Biochemist: One glutamate on this target draws my eye, because two arginines of the starting binder reach for it at once. The target is a PDZ domain-containing protein from Chlorophyta, the green algae, and the stretch we have may be one domain of it. PDZ domains are best known for gripping the tail ends of other proteins.
Target sequence: MRVPIGCARYSVSLRKPLGIVLEQDNKSGNIFVAEVKPDGSAARDGKISVGDQLIATSGVIYTTESDYGGATVKGGQQVVRLRVQGETFKTVSAAIGSHPGHMPVQLEFQRCDPAALAAEGGTTGK
Starting binder, a 69-residue minibinder: MSEEEKRLFEELKQFGYRLYFRALAEGMSDEEFRRRLRAFFVERMKEFGFSMKEIEEEFEKFVKMIFGR

Structure prediction before any mutation:
């Protein structure tokens, strides 16, 4: 909703393999970029840095199924936006993994300037 | 129709999306997915003031609208 002071949000569109390592902080539940691999889509795009927080990812839902002789055939793709806050890492990974191979994944990140956050808060407790 | 009803259905839709990806992540059966979706739908619709008869009819429309089924 609101972007905290000292933070900025940005979006990227990345083809798989994304080339990022994500980790989840147990206390906050936030998911962060732990690594940007040198040979992946994220490195080529150039906007993502270690420490950036994942805010949202696209995911793909099939909206139509049909039966043919006992086999289920899925059709109709709907791309939706999944907010990461409050979701488990497995759920977020499933949303990213739901994209077919050629389809770019839409990702929204938040980057915060530690120096700006420290200045805004005045004297920090450390 | 009303702003409150629009907000309710947007909430229900967002819950459906989150549950869908959780189901994929956990290997949840289709039966279990539908059961949990229905449980949440019924609870929220009752809190809003719908009768069980209305809820049953609206749930089928809701699932078809969201998932095409």
């Amino acid at each position: 909703m609101r972007v905290p002071i000292g933070c900025a949000r940005y979006s990227v569109s990345l083809r798989k393999p994304l080339g990022i390592v994500l980790e989840q902080d147990n206390k906050s539940g936030n998911i962060f970029v732990a690594e940007v691999k040198p040979d992946g889509s994220a490195a080529r795009d150039g906007k993502i840095s270690v420490g950036d927080q994942l805010i949202a990812t696209s995911g793909v839902i099939y909206t139509t199924e049909s039966d043919y002789g006992g086999a289920t055939v899925k059709g109709g793709q709907q791309v939706v936006r999944l907010r990461v806050q409050g979701e488990t890492f497995k759920t977020v990974s499933a949303a990213i993994g739901s994209h077919p191979g050629h389809m770019p994944v839409q990702l929204e990140f938040q980057r915060c300037d530690p120096a700006a956050l420290a200045a805004e808060g005045g004297t920090t407790g450390k | 129709m009303s702003e409150e009803e629009k907000r309710l259905f947007e909430e229900l839709k967002q819950f459906g999306y989150r549950l869908y990806f959780r189901a994929l992540a956990e290997g949840m059966s289709d039966e279990e997915f539908r059961r949990r979706l229905r449980a949440f739908f019924v609870e929220r619709m009752k809190e809003f003031g719908f009768s069980m008869k209305e809820i049953e009819e609206e749930f089928e429309k809701f699932v078809k609208m969201i998932f095409g089924r």

Structural biologist: That glutamate is the target's E87, and the arginines are the binder's R18 and R22, both on helix 1. Next to E87 lies a strand carrying the target's V80, L82 and R83. Beside it are a second strand, G59 to Y62, and a helix with K90, T91, A94 and A95. The binder's F21 sits in the greasy middle, on G59, V60, I61, V80 and A95. One caution: nobody has measured binding here, and both the structures and the effects we discuss come from a structure prediction model.

Biochemist: Then take a quadruple mutant of the start: F21L, R22Y and L24F on helix 1, with F67L on helix 3. Does it weaken or strengthen the grip on the target?

Structural biologist: It weakens it, by a large margin in the prediction, so the start remains the running best. The model finds no pose it trusts, so there are no new contacts to read. Before, F21 filled the greasy middle, R22 paired with the target's E87, F67 lay on I61 and L24 only grazed A94. Leucine is smaller than phenylalanine and has no ring, which may hurt at 21, but four changes came together and none can be singled out.

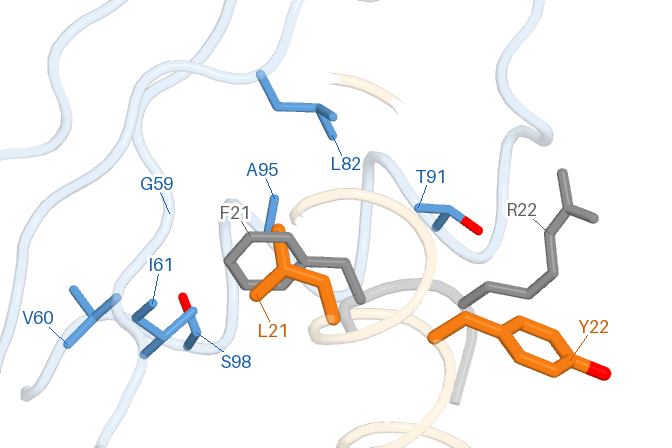
Close-up of F21L and R22Y, with the old side chains gray, the new ones orange and target residues such as G59, I61, L82 and T91 blue. Throughout, dashed lines are the polar contacts of just the one model drawn; the description keeps to bonds found in a majority of the models.

Biochemist: Next, Q14E on helix 1, again on the start. Does it leave the affinity intact?

Structural biologist: No, the predicted affinity increases, a plain gain, and Q14E joins the running best. Q14 merely brushed the target's R81. E14 forms a salt bridge with the target's R83, most likely because an acid suits an arginine better than a neutral amide does. Nearby, the binder's R18 also gains hydrogen bonds to the backbone of R83 and Q85.

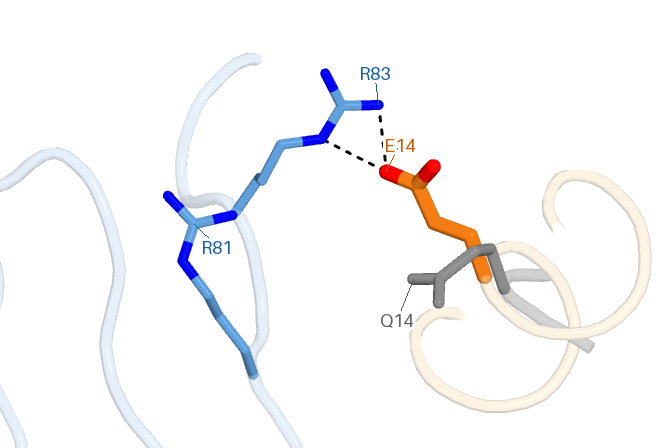
Close-up of Q14E beside the target's R81 and R83.

Biochemist: Can I order the double mutant E14D, F21Q without worrying about losing binding?

Structural biologist: No, binding is predicted to drop sharply, and the running best stays put. Again the model settles on no reliable pose. What was at stake is clear: E14's salt bridge with R83, and F21's packing on G59, V60, I61, V80 and A95. Glutamine is polar, so it is probably a poor filler for that greasy patch. Aspartate keeps the charge on a shorter side chain, and its share of the loss can't be separated.

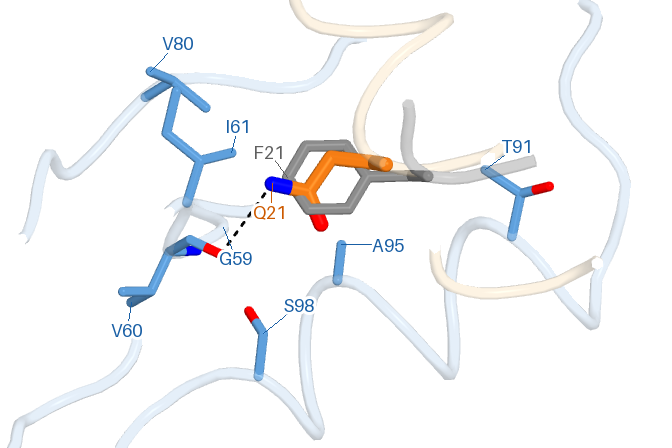
Close-up of F21Q among target residues G59, V60, I61, V80 and A95.

Biochemist: Is A25L, a single mutation further along helix 1, neutral as far as binding goes?

Structural biologist: No, it's detrimental, with a large predicted loss, and it is not kept. A25 rests against the target's K90. With leucine there, the model no longer commits to a pose. As this is the only change, the loss belongs to it. The likely reason is size: leucine is much bulkier than alanine and may not fit against the target's helix.

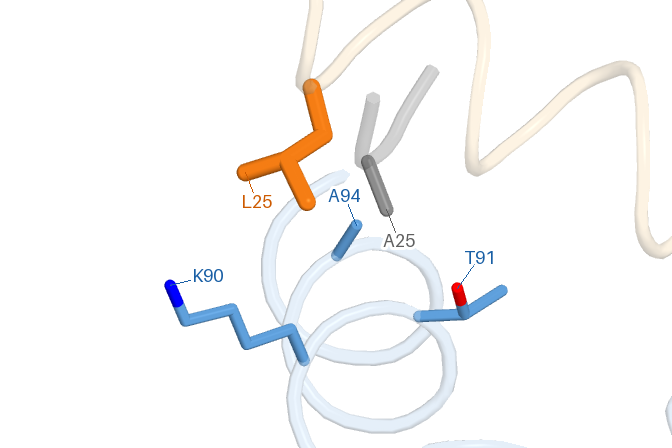
Close-up of A25L near the target's K90, T91 and A94.

Biochemist: Now four at once: E14Q, R18L and Y20K on helix 1, and F67H on helix 3. Weaker or stronger?

Structural biologist: Much weaker, by the prediction, so the running best is unchanged. Q14 loses the salt bridge and only skims R81, L82 and R83. L18 still packs on L82 and E87 but gives up R18's salt bridge with E87 and its hydrogen bonds to the backbone of R83 and Q85. K20 stays on I61 without Y20's hydrogen bond to the backbone of Y62. H67 leaves I61 and just grazes Y62. Losing charges that faced opposite charges on the target probably matters, though the four can't be ranked.

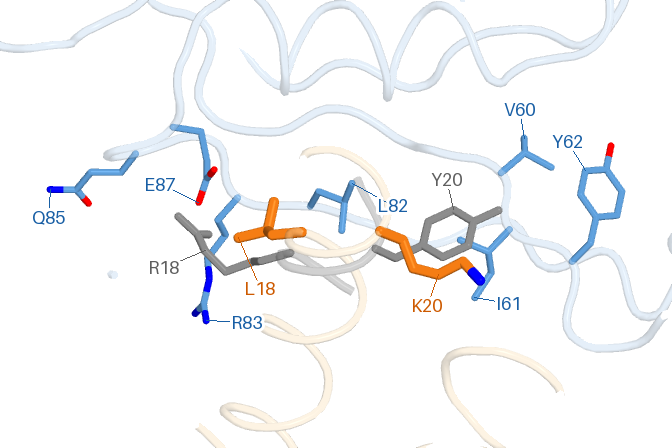
Close-up of R18L and Y20K with target residues I61, Y62, L82, R83 and E87.

Biochemist: Does the double mutant Y17W, F67M leave the affinity intact?

Structural biologist: No, the affinity drops in the prediction, a plain loss, and neither mutation is carried forward. W17 still packs on I61 and V80, as Y17 did, but loses the hydrogen bond to the target's Q78. M67 trades its place on I61 for a faint touch on Y62. The binder's Y20 also loses its hydrogen bond to the backbone of Y62. Tryptophan's extra bulk may disturb the fit, but the pair can't be untangled.

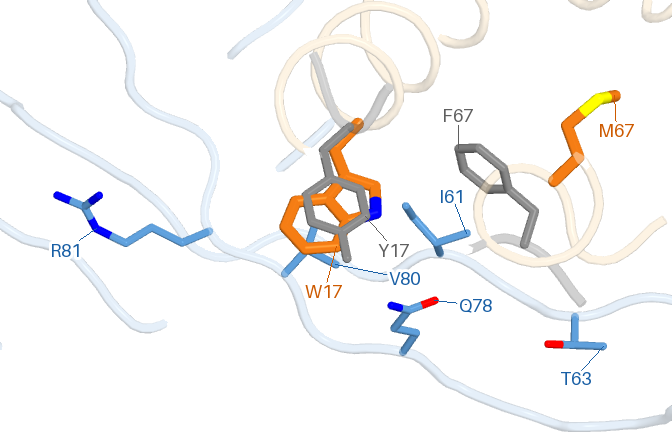
Close-up of Y17W and F67M near target residues I61, T63, Q78 and V80.

Biochemist: Can I order R18H together with F41H, the latter on helix 2, without fearing for binding?

Structural biologist: Yes, binding is expected to improve plainly, and both become part of the running best. R18 had a salt bridge with E87 but also sat close to R83, a like charge. H18 packs on L82, R83 and E87, and hydrogen-bonds to E87 and to the backbone of R83. Histidine carries less positive charge than arginine, which may ease the crowding beside R83. Position 41 has no steady contact before or after, so its share is unknown.

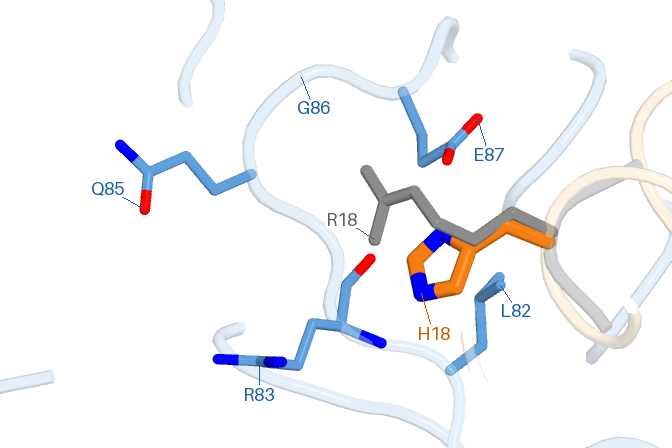
Close-up of R18H with target residues L82, R83, Q85 and E87.

Biochemist: Is the pair E14H, F21M neutral?

Structural biologist: No, it's detrimental, and the predicted loss is large, so the running best holds. H14 has no salt bridge with R83 and only brushes R81. M21 keeps G59, V60 and A95 but lets go of I61 and V80. The whole binder shifts in the model, and H18 no longer packs on E87. Methionine is greasy but lacks the flat ring of phenylalanine, a possible reason, though E14H may be just as much to blame.

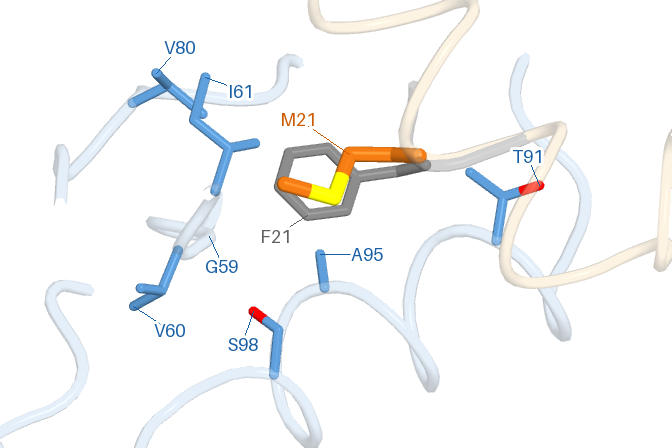
Close-up of F21M among target residues G59, V60, I61, V80 and A95.

Biochemist: E56D, on helix 3, is a quiet change on paper. Does it weaken or strengthen the grip?

Structural biologist: Neither, the predicted grip is essentially unchanged, and E56 is retained. Neither side chain has a steady contact with the target. The charge is also the same, so little change is what one would expect.

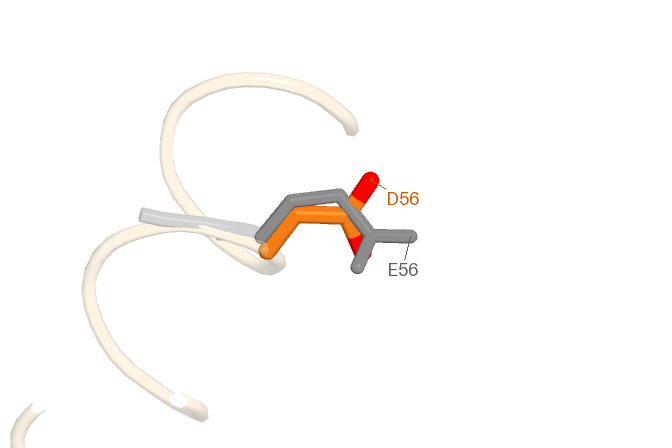
Close-up of E56D, with no target residue close enough to be drawn.

Biochemist: E14K tests position 14 on its own. Is affinity intact?

Structural biologist: No, the affinity is predicted to drop plainly, and E14 stays in the running best. The salt bridge with the target's R83 is gone, and K14 finds no steady partner. H18 also loses its hydrogen bond to the backbone of R83. Lysine and arginine are both positive, so they probably repel each other. Here the loss can be pinned on the one mutation.

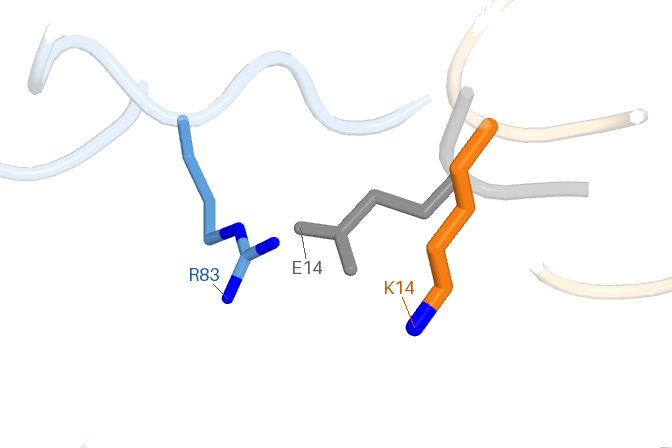
Close-up of E14K beside the target's R83.

Biochemist: Can I order Y20D with F67W and still count on binding?

Structural biologist: No, binding likely drops, and by a lot in the prediction; the running best is kept. Y20 packed on I61 and hydrogen-bonded to the backbone of Y62, while D20 hardly meets I61. At 67 there was little to lose: F67 now only grazes T63 and T64, and W67 grazes Y62 and T63. F21 gains L82 and L24 gains A94, without rescuing the design. A charged aspartate is a poor match for greasy I61, which may explain part of it.

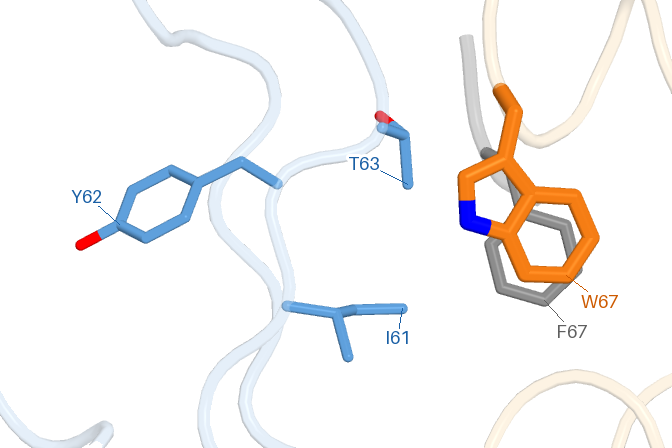
Close-up of F67W near the target's I61, Y62 and T63.

Biochemist: Is the double mutant F21L, F67D a neutral change?

Structural biologist: No, it's detrimental, a plain predicted loss, and it goes no further. L21 holds I61 and A95 but loses G59, V60 and V80. D67 has no steady contact. The binder's K61 gains a hydrogen bond to the backbone of the target's D67, while H18 loses both its packing on R83 and its hydrogen bond to that residue's backbone. Leucine's smaller side chain probably covers less of the patch, but this pair alone can't prove it.

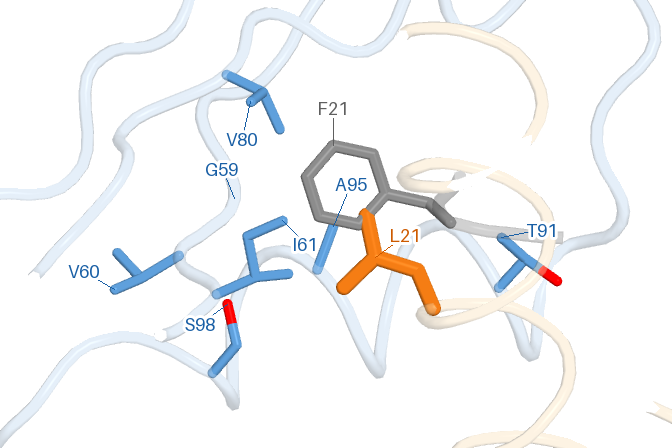
Close-up of F21L with target residues G59, V60, I61, V80 and A95.

Biochemist: Y17V is another single mutation. Weaker or stronger?

Structural biologist: Neither, the grip is predicted to stay about the same, and Y17 is kept. V17 still packs on V80 but gives up I61 and the hydrogen bond to Q78. That bond therefore seems to add little, perhaps because a small greasy side chain suits V80 well enough.

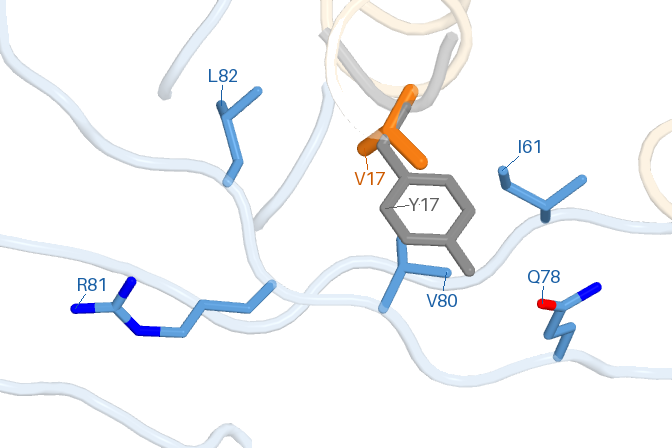
Close-up of Y17V with target residues I61, Q78, V80 and L82.

Biochemist: Then four on helix 1: Y20I, F21D, R22T and A25S. Does affinity survive?

Structural biologist: No, affinity falls heavily in the prediction, and the running best is untouched. The model has no trustworthy pose. The old side chains had Y20 on I61, F21 in the greasy middle, R22 on T91 and paired with E87, and A25 against K90. A negative charge at 21, facing mostly greasy residues, is a likely problem, but the set can't be divided.

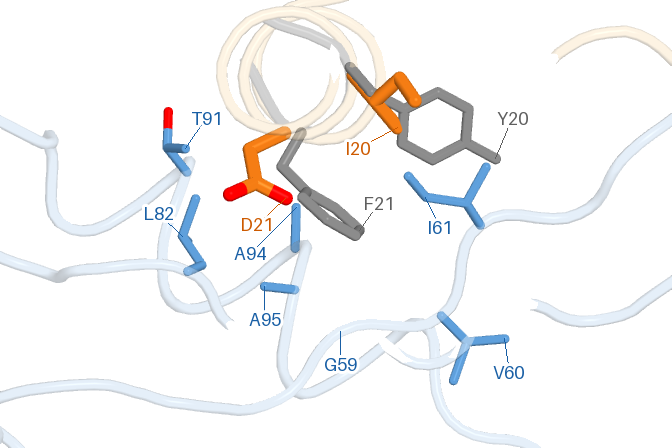
Close-up of Y20I and F21D, laid onto the earlier design's pose, with target residues G59, V60, I61, L82 and A95.

Biochemist: Can I order F21L by itself without losing binding?

Structural biologist: No, binding is expected to drop plainly, so F21 remains. L21 packs on I61, A95 and L82, the last a new contact, but misses G59, V60 and V80. This isolates the mutation: leucine at 21 is enough to lower the prediction without any partner. Its smaller, ringless side chain is the probable reason.

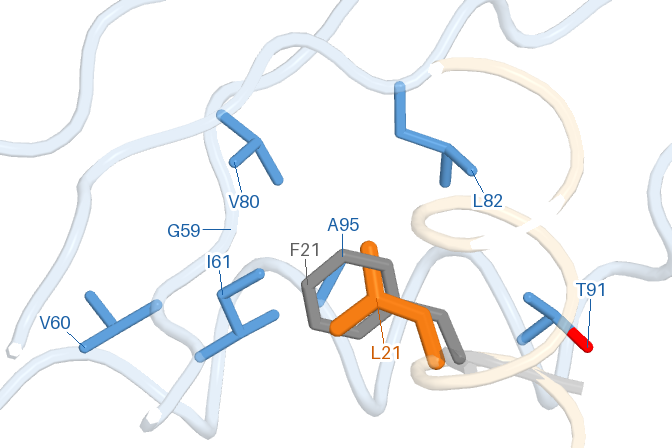
Close-up of F21L with target residues G59, V60, I61, V80, L82 and A95.

Biochemist: Is this set neutral: F15E and Y17I on helix 1, R34K on helix 2, F67L on helix 3?

Structural biologist: No, it's beneficial, a plain predicted gain, and all four enter the running best. I17 keeps V80 but drops I61 and the hydrogen bond to Q78. Positions 15 and 34 touch nothing steadily before or after, and L67 gives up only F67's faint touches. Elsewhere F21 gains L82 and K61 gains a hydrogen bond to the backbone of the target's D67, while R22 now sits near R83, a like charge. The contacts don't show which mutation earns the gain.

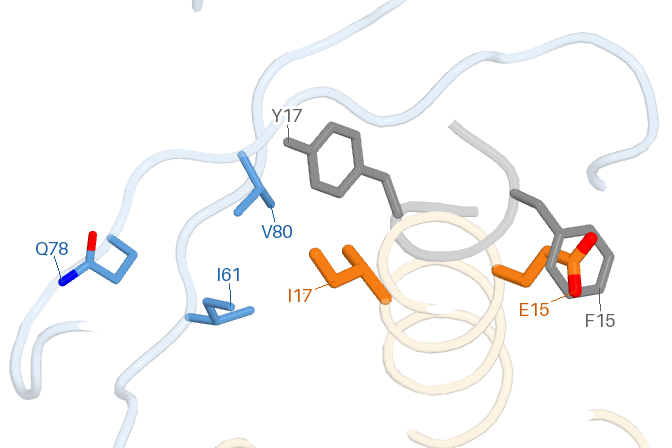
Close-up of F15E and Y17I near the target's I61, Q78 and V80.

Biochemist: R22N with A25G, both on helix 1. Does the pair weaken or strengthen the grip?

Structural biologist: Neither, the predicted grip is about the same, and R22 and A25 are kept. N22 loses the salt bridge with E87, but also the closeness to R83, and hydrogen-bonds to T91. G25 only skims K90 and A94. New contacts appear: K13 on Y68, I17 on I61, and a salt bridge from the binder's E26 to K90. These may offset the losses, asparagine being polar enough to stay useful beside T91.

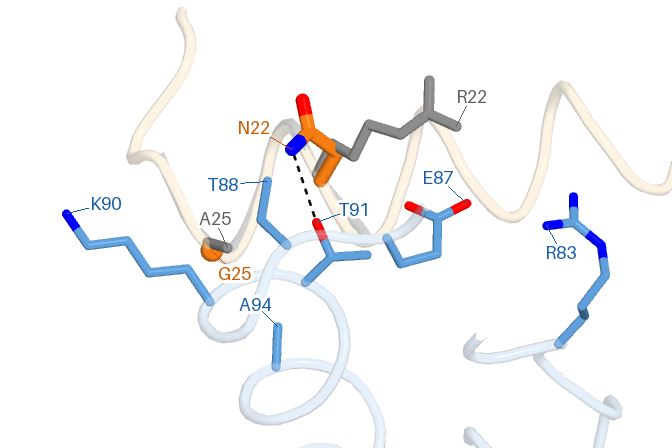
Close-up of R22N and A25G with target residues R83, E87, K90, T91 and A94.

Biochemist: And F9I with R22S, also on helix 1. Is affinity intact?

Structural biologist: No, affinity drops sharply in the prediction, and neither is adopted. F9 packed on the target's Y68 and G69, while I9 holds nothing steadily. S22 barely meets T91, without R22's salt bridge to E87. The pose shifts: H41 loses its packing and hydrogen bond with Y68, and E58 loses its hydrogen bond to the backbone of G69. H18 gains a hydrogen bond to E87 and F21 gains V60, yet the total falls. Isoleucine has no aromatic ring to set against Y68, a plausible cause, though R22S is not cleared.

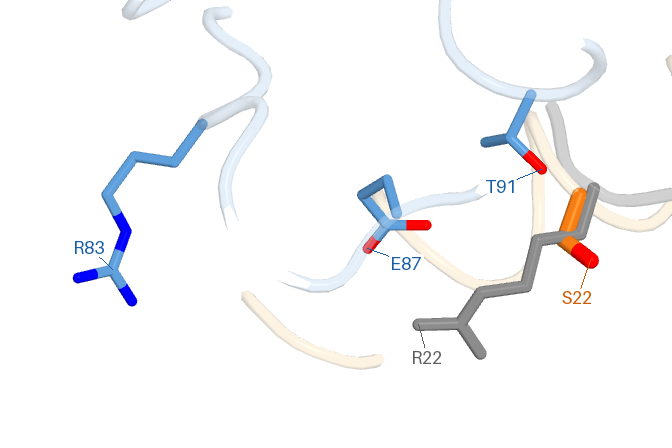
Close-up of R22S near the target's R83, E87 and T91.

Biochemist: Can I order K64L, on helix 3, without worry?

Structural biologist: Yes, binding should hold steady according to the model, though with no gain K64 is retained. Both side chains pack on the target's T64. K61 loses its hydrogen bond to the backbone of D67, at no visible cost. Lysine's charge seems to do little here, perhaps because threonine is uncharged.

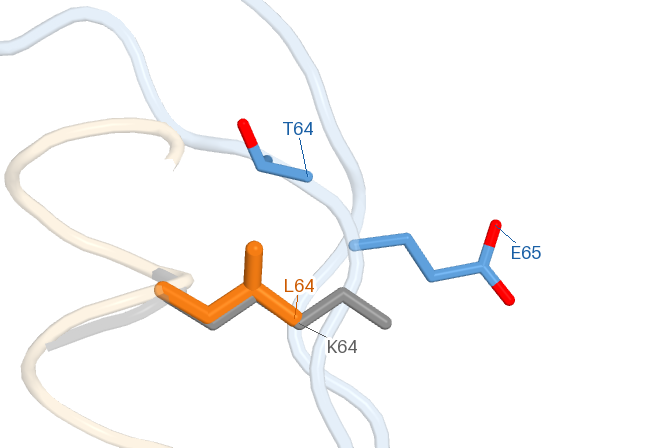
Close-up of K64L with the target's T64 and E65.

Biochemist: So which design comes out on top?

Structural biologist: The one carrying Q14E, F15E, Y17I, R18H, R34K, F41H and F67L. It is predicted to bind far better than the start, with a confidently modelled interface.
Final design: MSEEEKRLFEELKEEGIHLYFRALAEGMSDEEFKRRLRAFHVERMKEFGFSMKEIEEEFEKFVKMILGR

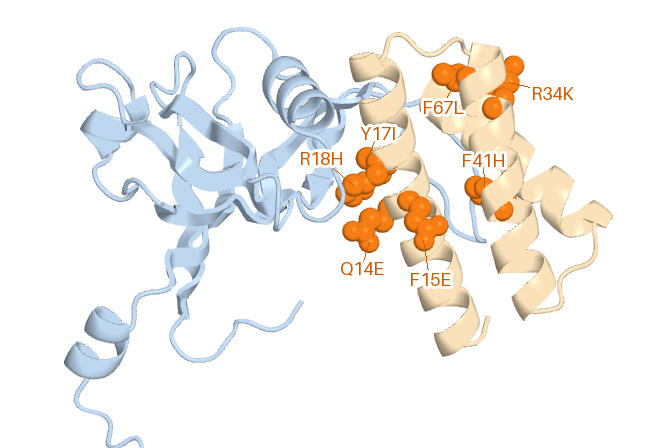
The whole final complex, with the target pale blue, the binder pale orange and the side chains that differ from the start shown as orange spheres.

Biochemist: What, then, does this target want from a binder?

Structural biologist: The predictions favor a large aromatic at 21, over I61, V80, L82 and A95. Leucine alone lowers the result there, and glutamine, methionine and aspartate appear only in losing sets. They favor glutamate at 14, facing R83; lysine alone hurts, and no other replacement tried there helped. At 25 they favor something small by K90: leucine costs a lot, while glycine holds steady alongside R22N.

Around E87 and R83, histidine at 18 looks better than arginine, though it arrived with F41H. At 22, arginine pairs with E87, but asparagine seems tolerable, so that charge is not strictly required. At 17, a small greasy residue on V80 is enough: valine is neutral, and isoleucine came in with a winning set. Keeping tyrosine at 20, on I61, and phenylalanine at 9, on Y68, looks prudent, but their replacements were only tried in company. Position 67 needs no steady contact in the best design.

What to avoid, then, is a positive charge facing R83, a polar or undersized side chain in the greasy middle, and bulk against K90.